# Tuning a minibinder against a dromaiocalcin-1-like protein

The target is a dromaiocalcin-1-like protein from Characoidei.

Target sequence: MVHSPQLVLVQKNMTWEEALNYCRDTYTDLASLTSYEENALAVRKSTAAEVSHVWIGLHFVVRYWIWVDGHALEYKAWSGDEDPKCPARNLRCGALETDTNTWTHRDCGEKLNFLCYKK

Starting binder: NKIIDKIIKDLPEFREEVIKEMGEDSEAYKEFQRIADILKKHKGDPEAMKEALYRLRKLQEEVERAAQ

The two are predicted to dock like this:
């Protein structure tokens, strides 16, 4: 039997890097949201827990946004119509905003709740 | 993953930035060389890719701090 990845909301306030390390230590990785359905599931889990912003596995590396777990960034839900092109040095981490079902780039040093996934 | 291929294609430009800010004899440039080697040779190894991308991010942050 092949198990689909499960989204896990971690209600601890951590910086993006702390959240990444926590997910990689405790589960598998900081979550990637690779479809409308996965994005909607992430929103429902966060909303049910009354969490409005959560870190996800989006990071800007060199010139491109990536999912840190290696999934292809083809499905996109940025709050603007396009990838943030030139994020300021400290604004290179992505979070899910549950009120709008969109992603925003934010200061990586903010302490937010976060989504891991578990295989 | 097409994004990994794009990153690899842009590595020569980032290499020049590393050399400009840190020097060819720097530990940063040696780290760049190791990261670039992993990205090119181990594209099919998810764990190696995750580690290389993490290291690339940290190197970019270091180089940008030096450029301030």
């Amino acid at each position: 039997m092949v198990h689909s990845p499960q989204l896990v909301l971690v209600q601890k306030n951590m910086t993006w890097e702390e959240a990444l390390n926590y997910c990689r230590d405790t589960y598998t990785d900081l979550a990637s949201l690779t479809s409308y359905e996965e994005n909607a599931l992430a929103v429902r889990k966060s909303t049910a827990a009354e969490v409005s912003h959560v870190w996800i596995g989006l990071h800007f590396v060199v010139r491109y946004w990536i999912w840190v777990d290696g999934h292809a960034l083809e499905y996109k839900a940025w709050s603007g119509d396009e990838d943030p092109k030139c994020p300021a040095r400290n604004l290179r981490c992505g979070a899910l905003e549950t009120d709008t079902n969109t992603w925003t780039h934010r200061d990586c040093g903010e302490k937010l709740n976060f989504l891991c996934y578990k295989k | 993953n097409k994004i990994i291929d794009k990153i690899i294609k842009d590595l020569p430009e980032f290499r020049e930035e590393v050399i400009k800010e840190m020097g060819e004899d720097s530990e940063a440039y040696k780290e760049f060389q190791r990261i670039a080697d992993i990205l090119k040779k181990h594209k099919g190894d998810p764990e190696a890719m995750k580690e290389a991308l993490y290291r690339l991010r940290k190197l970019q942050e270091e180089v940008e701090r030096a450029a301030q």

Every structure and outcome described here is a computed prediction, with no experimental measurement behind it.

## Candidate 1: K6->V

Carrying K6->V, the binder was predicted to attach to the target less firmly. K6, in the binder's first helix, had rested against the target's Y64. Lysine's long carbon chain can lie along an aromatic ring, which valine may do less well, but this variant could not be placed reliably enough to tell. The starting binder remained the working design.

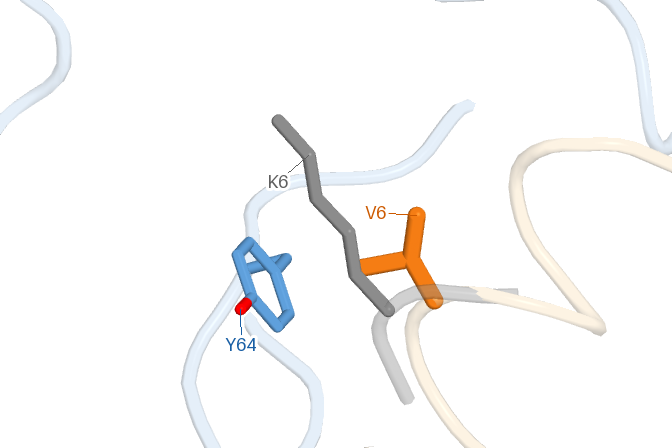
K6->V near the target's Y64, with the old side chain in gray, the new one in orange and target residues in blue. The close-ups each come from a single predicted structure, whose polar contacts are dashed; only those that persist from model to model count as bonds in the text.

## Candidate 2: L56->E and Q68->Y

For binding to the target, L56->E with Q68->Y was predicted to be highly detrimental. In the binder's third helix, L56 had nestled against the target's V61 and V62, while the terminal Q68 only grazed the target's R89. No trustworthy model of the new complex emerged. Pressing a charge against valines is a plausible cost, though the tyrosine may have contributed. Both changes were dropped.

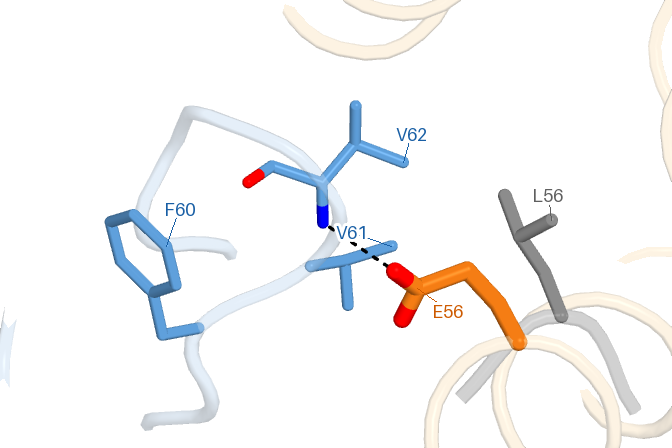
L56->E beside the target's F60, V61 and V62.

## Candidate 3: E13->K and E64->R

Predicted affinity after E13->K and E64->R was essentially unchanged. The binder's E13 had formed a salt bridge with the target's R63, and its E64 with the target's R89 and R92. Now K13 faced a like charge in R63, and R64 lay against R92. Fresh packing of binder I7 and R57 on target V61 may have offset the repulsion. The working design stayed as it was.

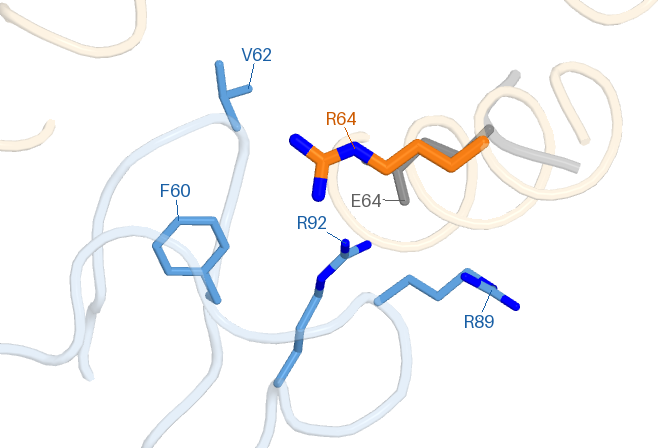
E64->R with the target's F60, V62, R89 and R92.

## Candidate 4: R57->M

The R57->M variant's predicted affinity was much higher than the working design's. From the third helix, R57 had paired with the target's E17 and leaned on its H59. Methionine gave up the salt bridge, kept H59 and also settled against the target's W16 and V61. This largely nonpolar patch probably suits a flexible, uncharged side chain better than one that must shed water from a charge. The variant became the working design.

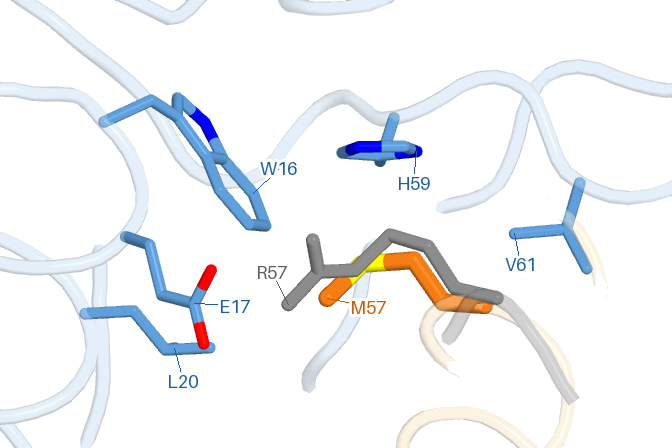
R57->M among the target's W16, E17, L20, H59 and V61.

## Candidate 5: K6->V and M57->P

With K6->V and M57->P, association was predicted to be disfavored relative to the working design. Binder V6 still touched the target's Y64. P57 kept the target's H59 and V61 but no longer reached W16, and proline also tends to disrupt a helix. Since K6->V had already fared poorly alone, the proline's share is uncertain. Neither change was kept.

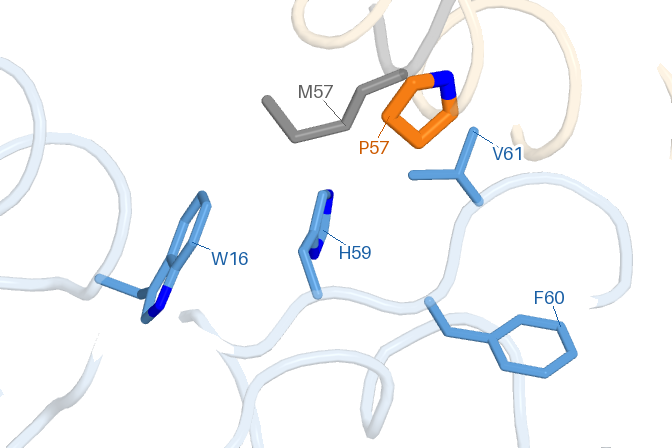
M57->P near the target's W16, H59, F60 and V61.

## Candidate 6: N1->W and E64->D

Carrying N1->W and E64->D, the binder was expected to hold the target less firmly. Its N1 had hydrogen-bonded to the backbone of target G70, whereas tryptophan simply lay against G70 and neighboring D69. Binder D64 preserved the glutamate's packing on target R89 and salt bridge to R92. The missing hydrogen bond is the more visible suspect, but the changes were not separated, and both were discarded.

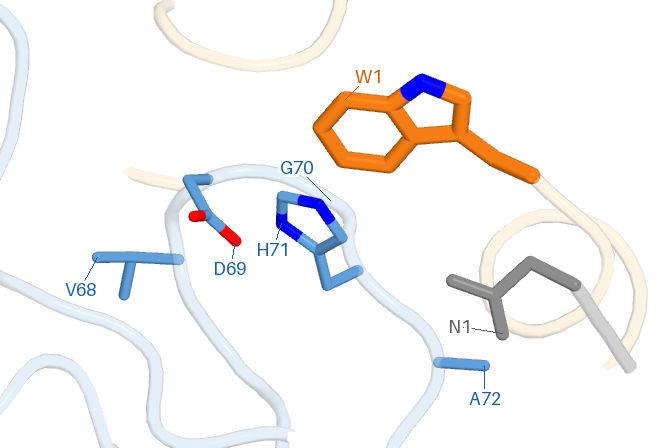
N1->W along the target's V68, D69, G70, H71 and A72.

## Candidate 7: N1->Q and L53->Q

For binding, N1->Q with L53->Q was modelled as strongly detrimental. Binder Q1 lost the hydrogen bond to target G70 and found no stable partner. In the third helix, L53 had sat against the target's I66, which Q53 hardly reached. A polar amide is probably a poor substitute for leucine against isoleucine, though either loss could have mattered. The pair was set aside.

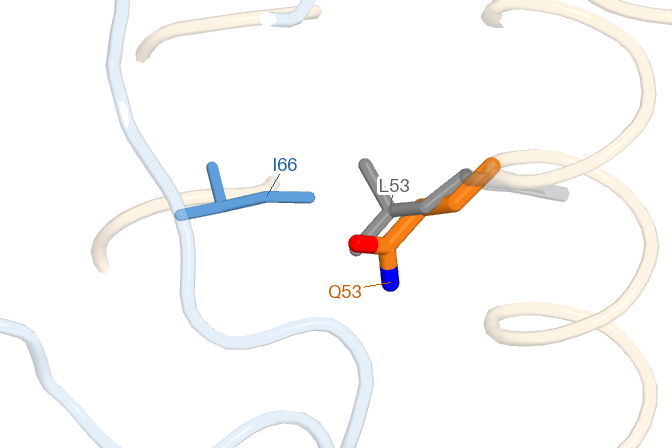
L53->Q next to the target's I66.

## Candidate 8: N1->P and Y54->L

Computed affinity after N1->P and Y54->L was reduced. Proline at the binder's tip made no lasting contact, again forfeiting the bond to target G70. Binder Y54 had hydrogen-bonded to E17 and packed against L20, both on a target helix. Leucine, shorter and without a hydroxyl, only brushed L20. Both losses may have counted, and neither change went forward.

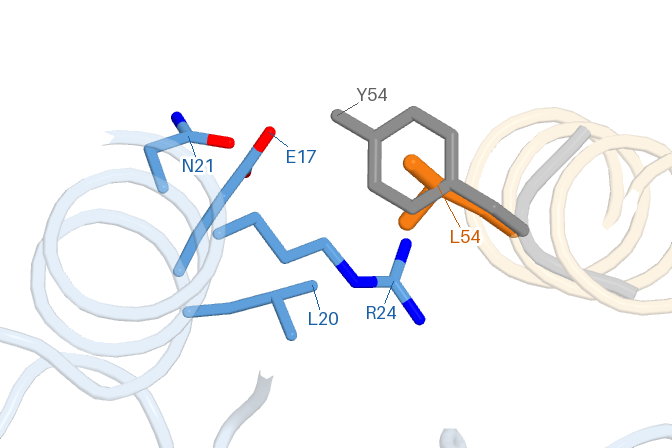
Y54->L facing the target's E17, L20, N21 and R24.

## Candidate 9: K6->I and D10->E

The variant with K6->I and D10->E had a far lower predicted affinity than the working design. Yet binder I6 still met target Y64, and E10 reproduced the aspartate's packing, its salt bridge to target R63 and its hydrogen bond to Y64. Nearby, binder I7 slipped off Y64 while I3 gained target I66. These small shifts do not explain so large a drop. The pair was dropped.

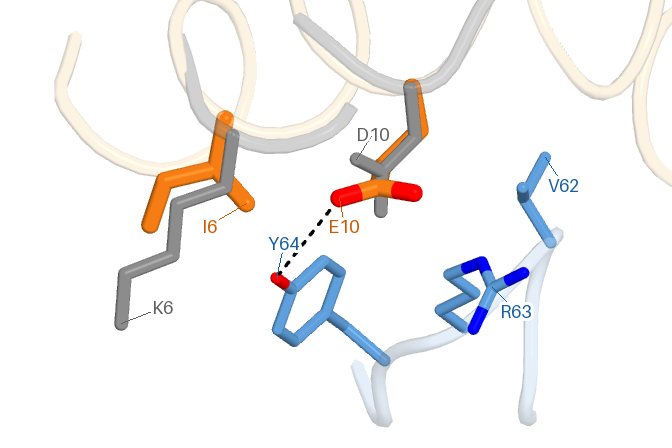
D10->E and K6->I beside the target's V62, R63 and Y64.

## Candidate 10: D10->M and K58->R

With D10->M and K58->R, predicted association was heavily disfavored against the working design. Binder M10 lay across the target's V62, R63 and Y64 but lacked the aspartate's salt bridge and hydrogen bond. In the third helix, R58 retained the lysine's salt bridge to target E17 without its close packing. Extra bulk at position 10 may have displaced the first helix, since binder I7 again left Y64. Neither change was adopted.

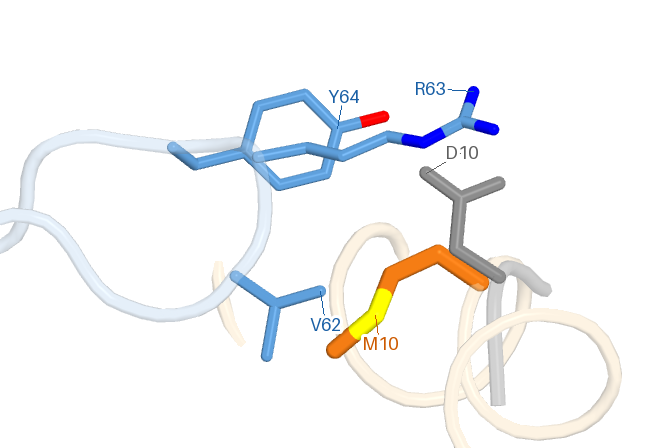
D10->M against the target's V62, R63 and Y64.

## Candidate 11: E13->K and Q68->L

Carrying E13->K and Q68->L, the binder was predicted to attach about as firmly as before. K13 once more replaced a salt bridge with a like charge near target R63, while L68 touched target R89 just as the glutamine had. Two neutral results involving E13->K suggest that this bridge adds little, perhaps because water competes for it. The working design was retained.

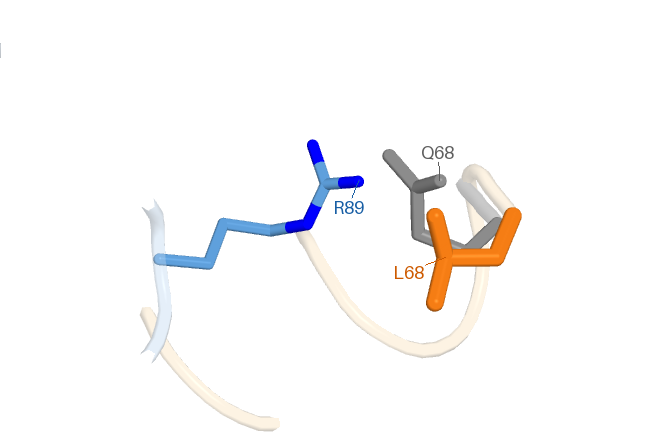
Q68->L by the target's R89.

## Candidate 12: Y54->K and Q60->Y

For binding, Y54->K with Q60->Y was computed to be very detrimental. Binder K54 stayed against target L20, but its hydrogen bond went to N21 where the tyrosine's had gone to E17. Binder Y60, also in the third helix, kept the glutamine's packing on target V62 but lost its hydrogen bond to that residue's backbone. The blame cannot be divided, and both changes were left behind.

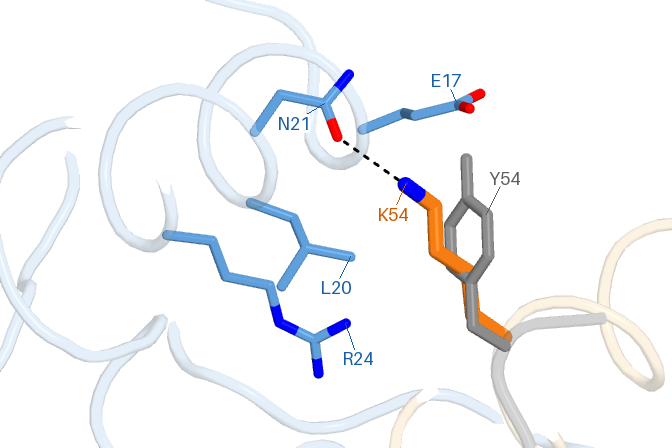
Y54->K with the target's E17, L20, N21 and R24.

## Candidate 13: E64->Q

Predicted affinity after E64->Q was reduced. Glutamine kept the binder's packing on target R89 but, being neutral, lost the salt bridge to R92. New contacts from binder F14 and Q60 evidently did not compensate. Engaging R92 may matter more than charge alone, since the arginine in candidate 3 packed against it and was tolerated alongside E13->K. E64 stayed.

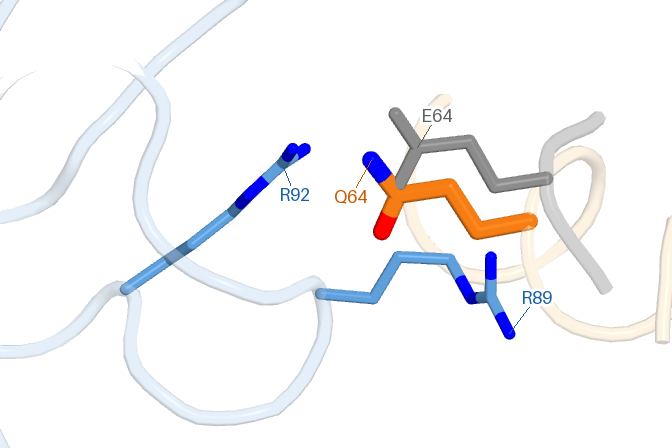
E64->Q near the target's R89 and R92.

## Candidate 14: D10->L

The D10->L variant's modelled affinity was lower than the working design's. Like methionine, leucine covered the target's V62, R63 and Y64 without the aspartate's polar bonds, and binder I7 came away from Y64. Glutamate had kept those bonds and still featured in a poor result, so size may be the common problem here. The change was not kept.

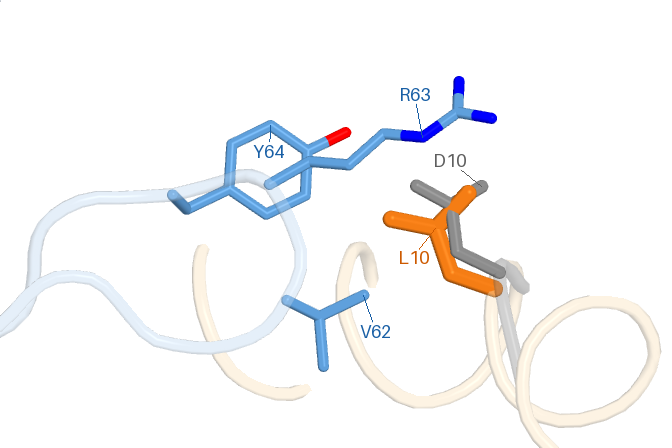
D10->L over the target's V62, R63 and Y64.

## Candidate 15: L56->I

With L56->I, association was predicted to be less favorable than for the working design. The binder's leucine had spanned target V61 and V62, but isoleucine touched only V61. The two side chains are equally large and similarly greasy, so shape probably decided it: isoleucine branches closer to the backbone. L56 remained.

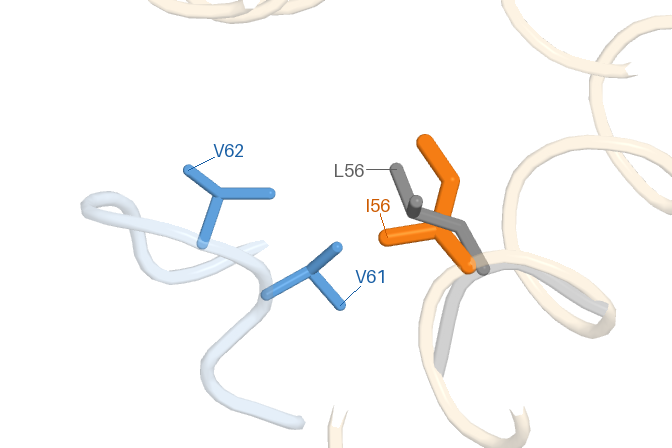
L56->I beside the target's V61 and V62.

## Candidate 16: I7->L and Q60->F

Carrying I7->L and Q60->F, the binder was predicted to grip the target more firmly. L7 kept the isoleucine's contact with target Y64. Binder F60 gave up the backbone hydrogen bond to target V62 but still packed there, joined by binder F14, while binder D10 packed less against target R63 and Y64. Better nonpolar cover for V62 is a possible explanation, although neither change was tested alone. Both entered the working design.

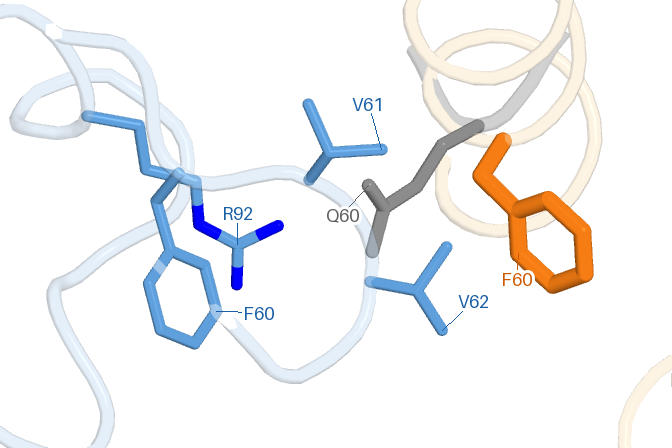
Binder Q60->F among the target's F60, V61, V62 and R92.

## Candidate 17: I3->T and D10->S

For binding, I3->T with D10->S was predicted to be beneficial. In the first helix, I3 had rested on target L73; threonine hydrogen-bonded to that residue's backbone and packed against target I66. S10 merely touched target R63, giving up the aspartate's salt bridge and its hydrogen bond to Y64.

Binder L7 moved from target Y64 to V62, and the binder's F60 gained the target's F60 and V61, suggesting that the smaller side chains let the binder reseat itself. This became the working design.

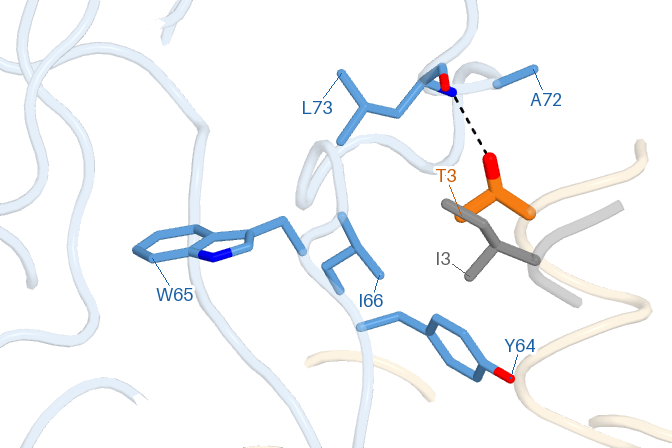
I3->T with the target's Y64, W65, I66, A72 and L73.

## Candidate 18: T3->I

Predicted affinity after T3->I was sharply reduced. The restored isoleucine still packed on target I66, but the hydrogen bond to the L73 backbone vanished, and binder L7 lost target V62. With S10 held constant, this reversal isolates the threonine's value, which probably comes from its hydroxyl. T3 stayed.

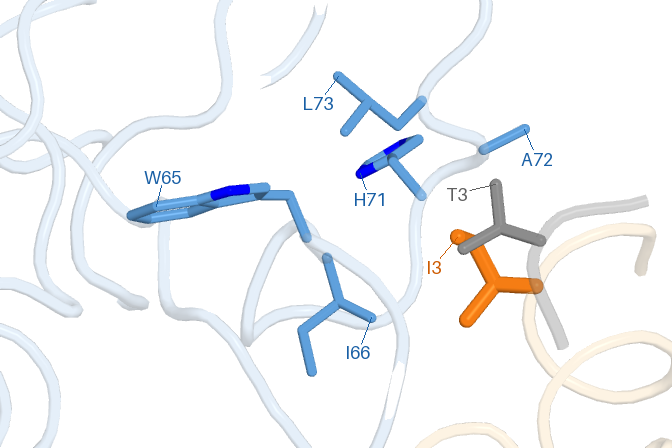
T3->I near the target's W65, I66, H71, A72 and L73.

## What this target wants from a binder

The best design was candidate 17, carrying I3->T, I7->L, D10->S, R57->M and Q60->F. Its interface was modelled with confidence, and its predicted binding was far better than the starting binder's.

Final binder: NKTIDKLIKSLPEFREEVIKEMGEDSEAYKEFQRIADILKKHKGDPEAMKEALYRLMKLFEEVERAAQ

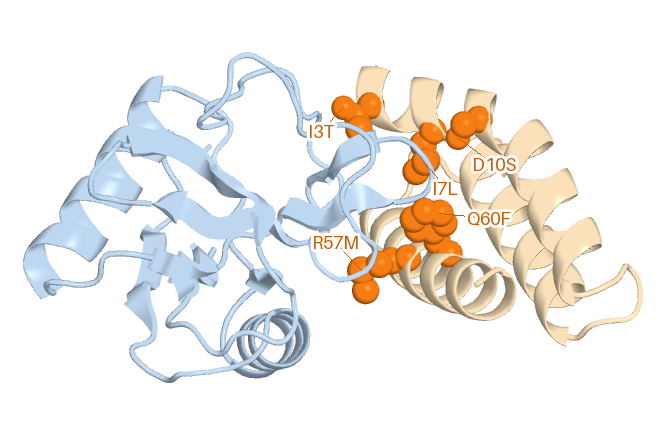
The final complex, with the target in pale blue, the binder in pale orange and side chains that differ from the start as orange spheres.

The predictions favor a nonpolar core built mainly on the binder's third helix. The clearest evidence supports a flexible methionine at 57, reaching target W16, H59 and V61, and leucine at 56, spanning target V61 and V62. The binder's L53 covers target I66, and its L7, F14 and F60 gather around target V62, though these were not tested individually.

Around that core, the predictions favor well-placed polar groups, above all threonine at 3 for the target's L73 backbone. They also support keeping lysine at 6 against target Y64 and glutamate at 64 by target R92. Less certain are asparagine at 1 for the target's G70 backbone and tyrosine at 54 for target E17 and L20. Binder positions 13 and 68 appear tolerant.

The predictions argue against arginine at binder position 57, isoleucine at 56, valine at 6 and anything larger than aspartate at 10. Paired changes also cast doubt on polar residues at 53 or 56 and on proline at 57. Salt bridges were no guarantee of a better prediction: the best design gave up those at positions 10 and 57.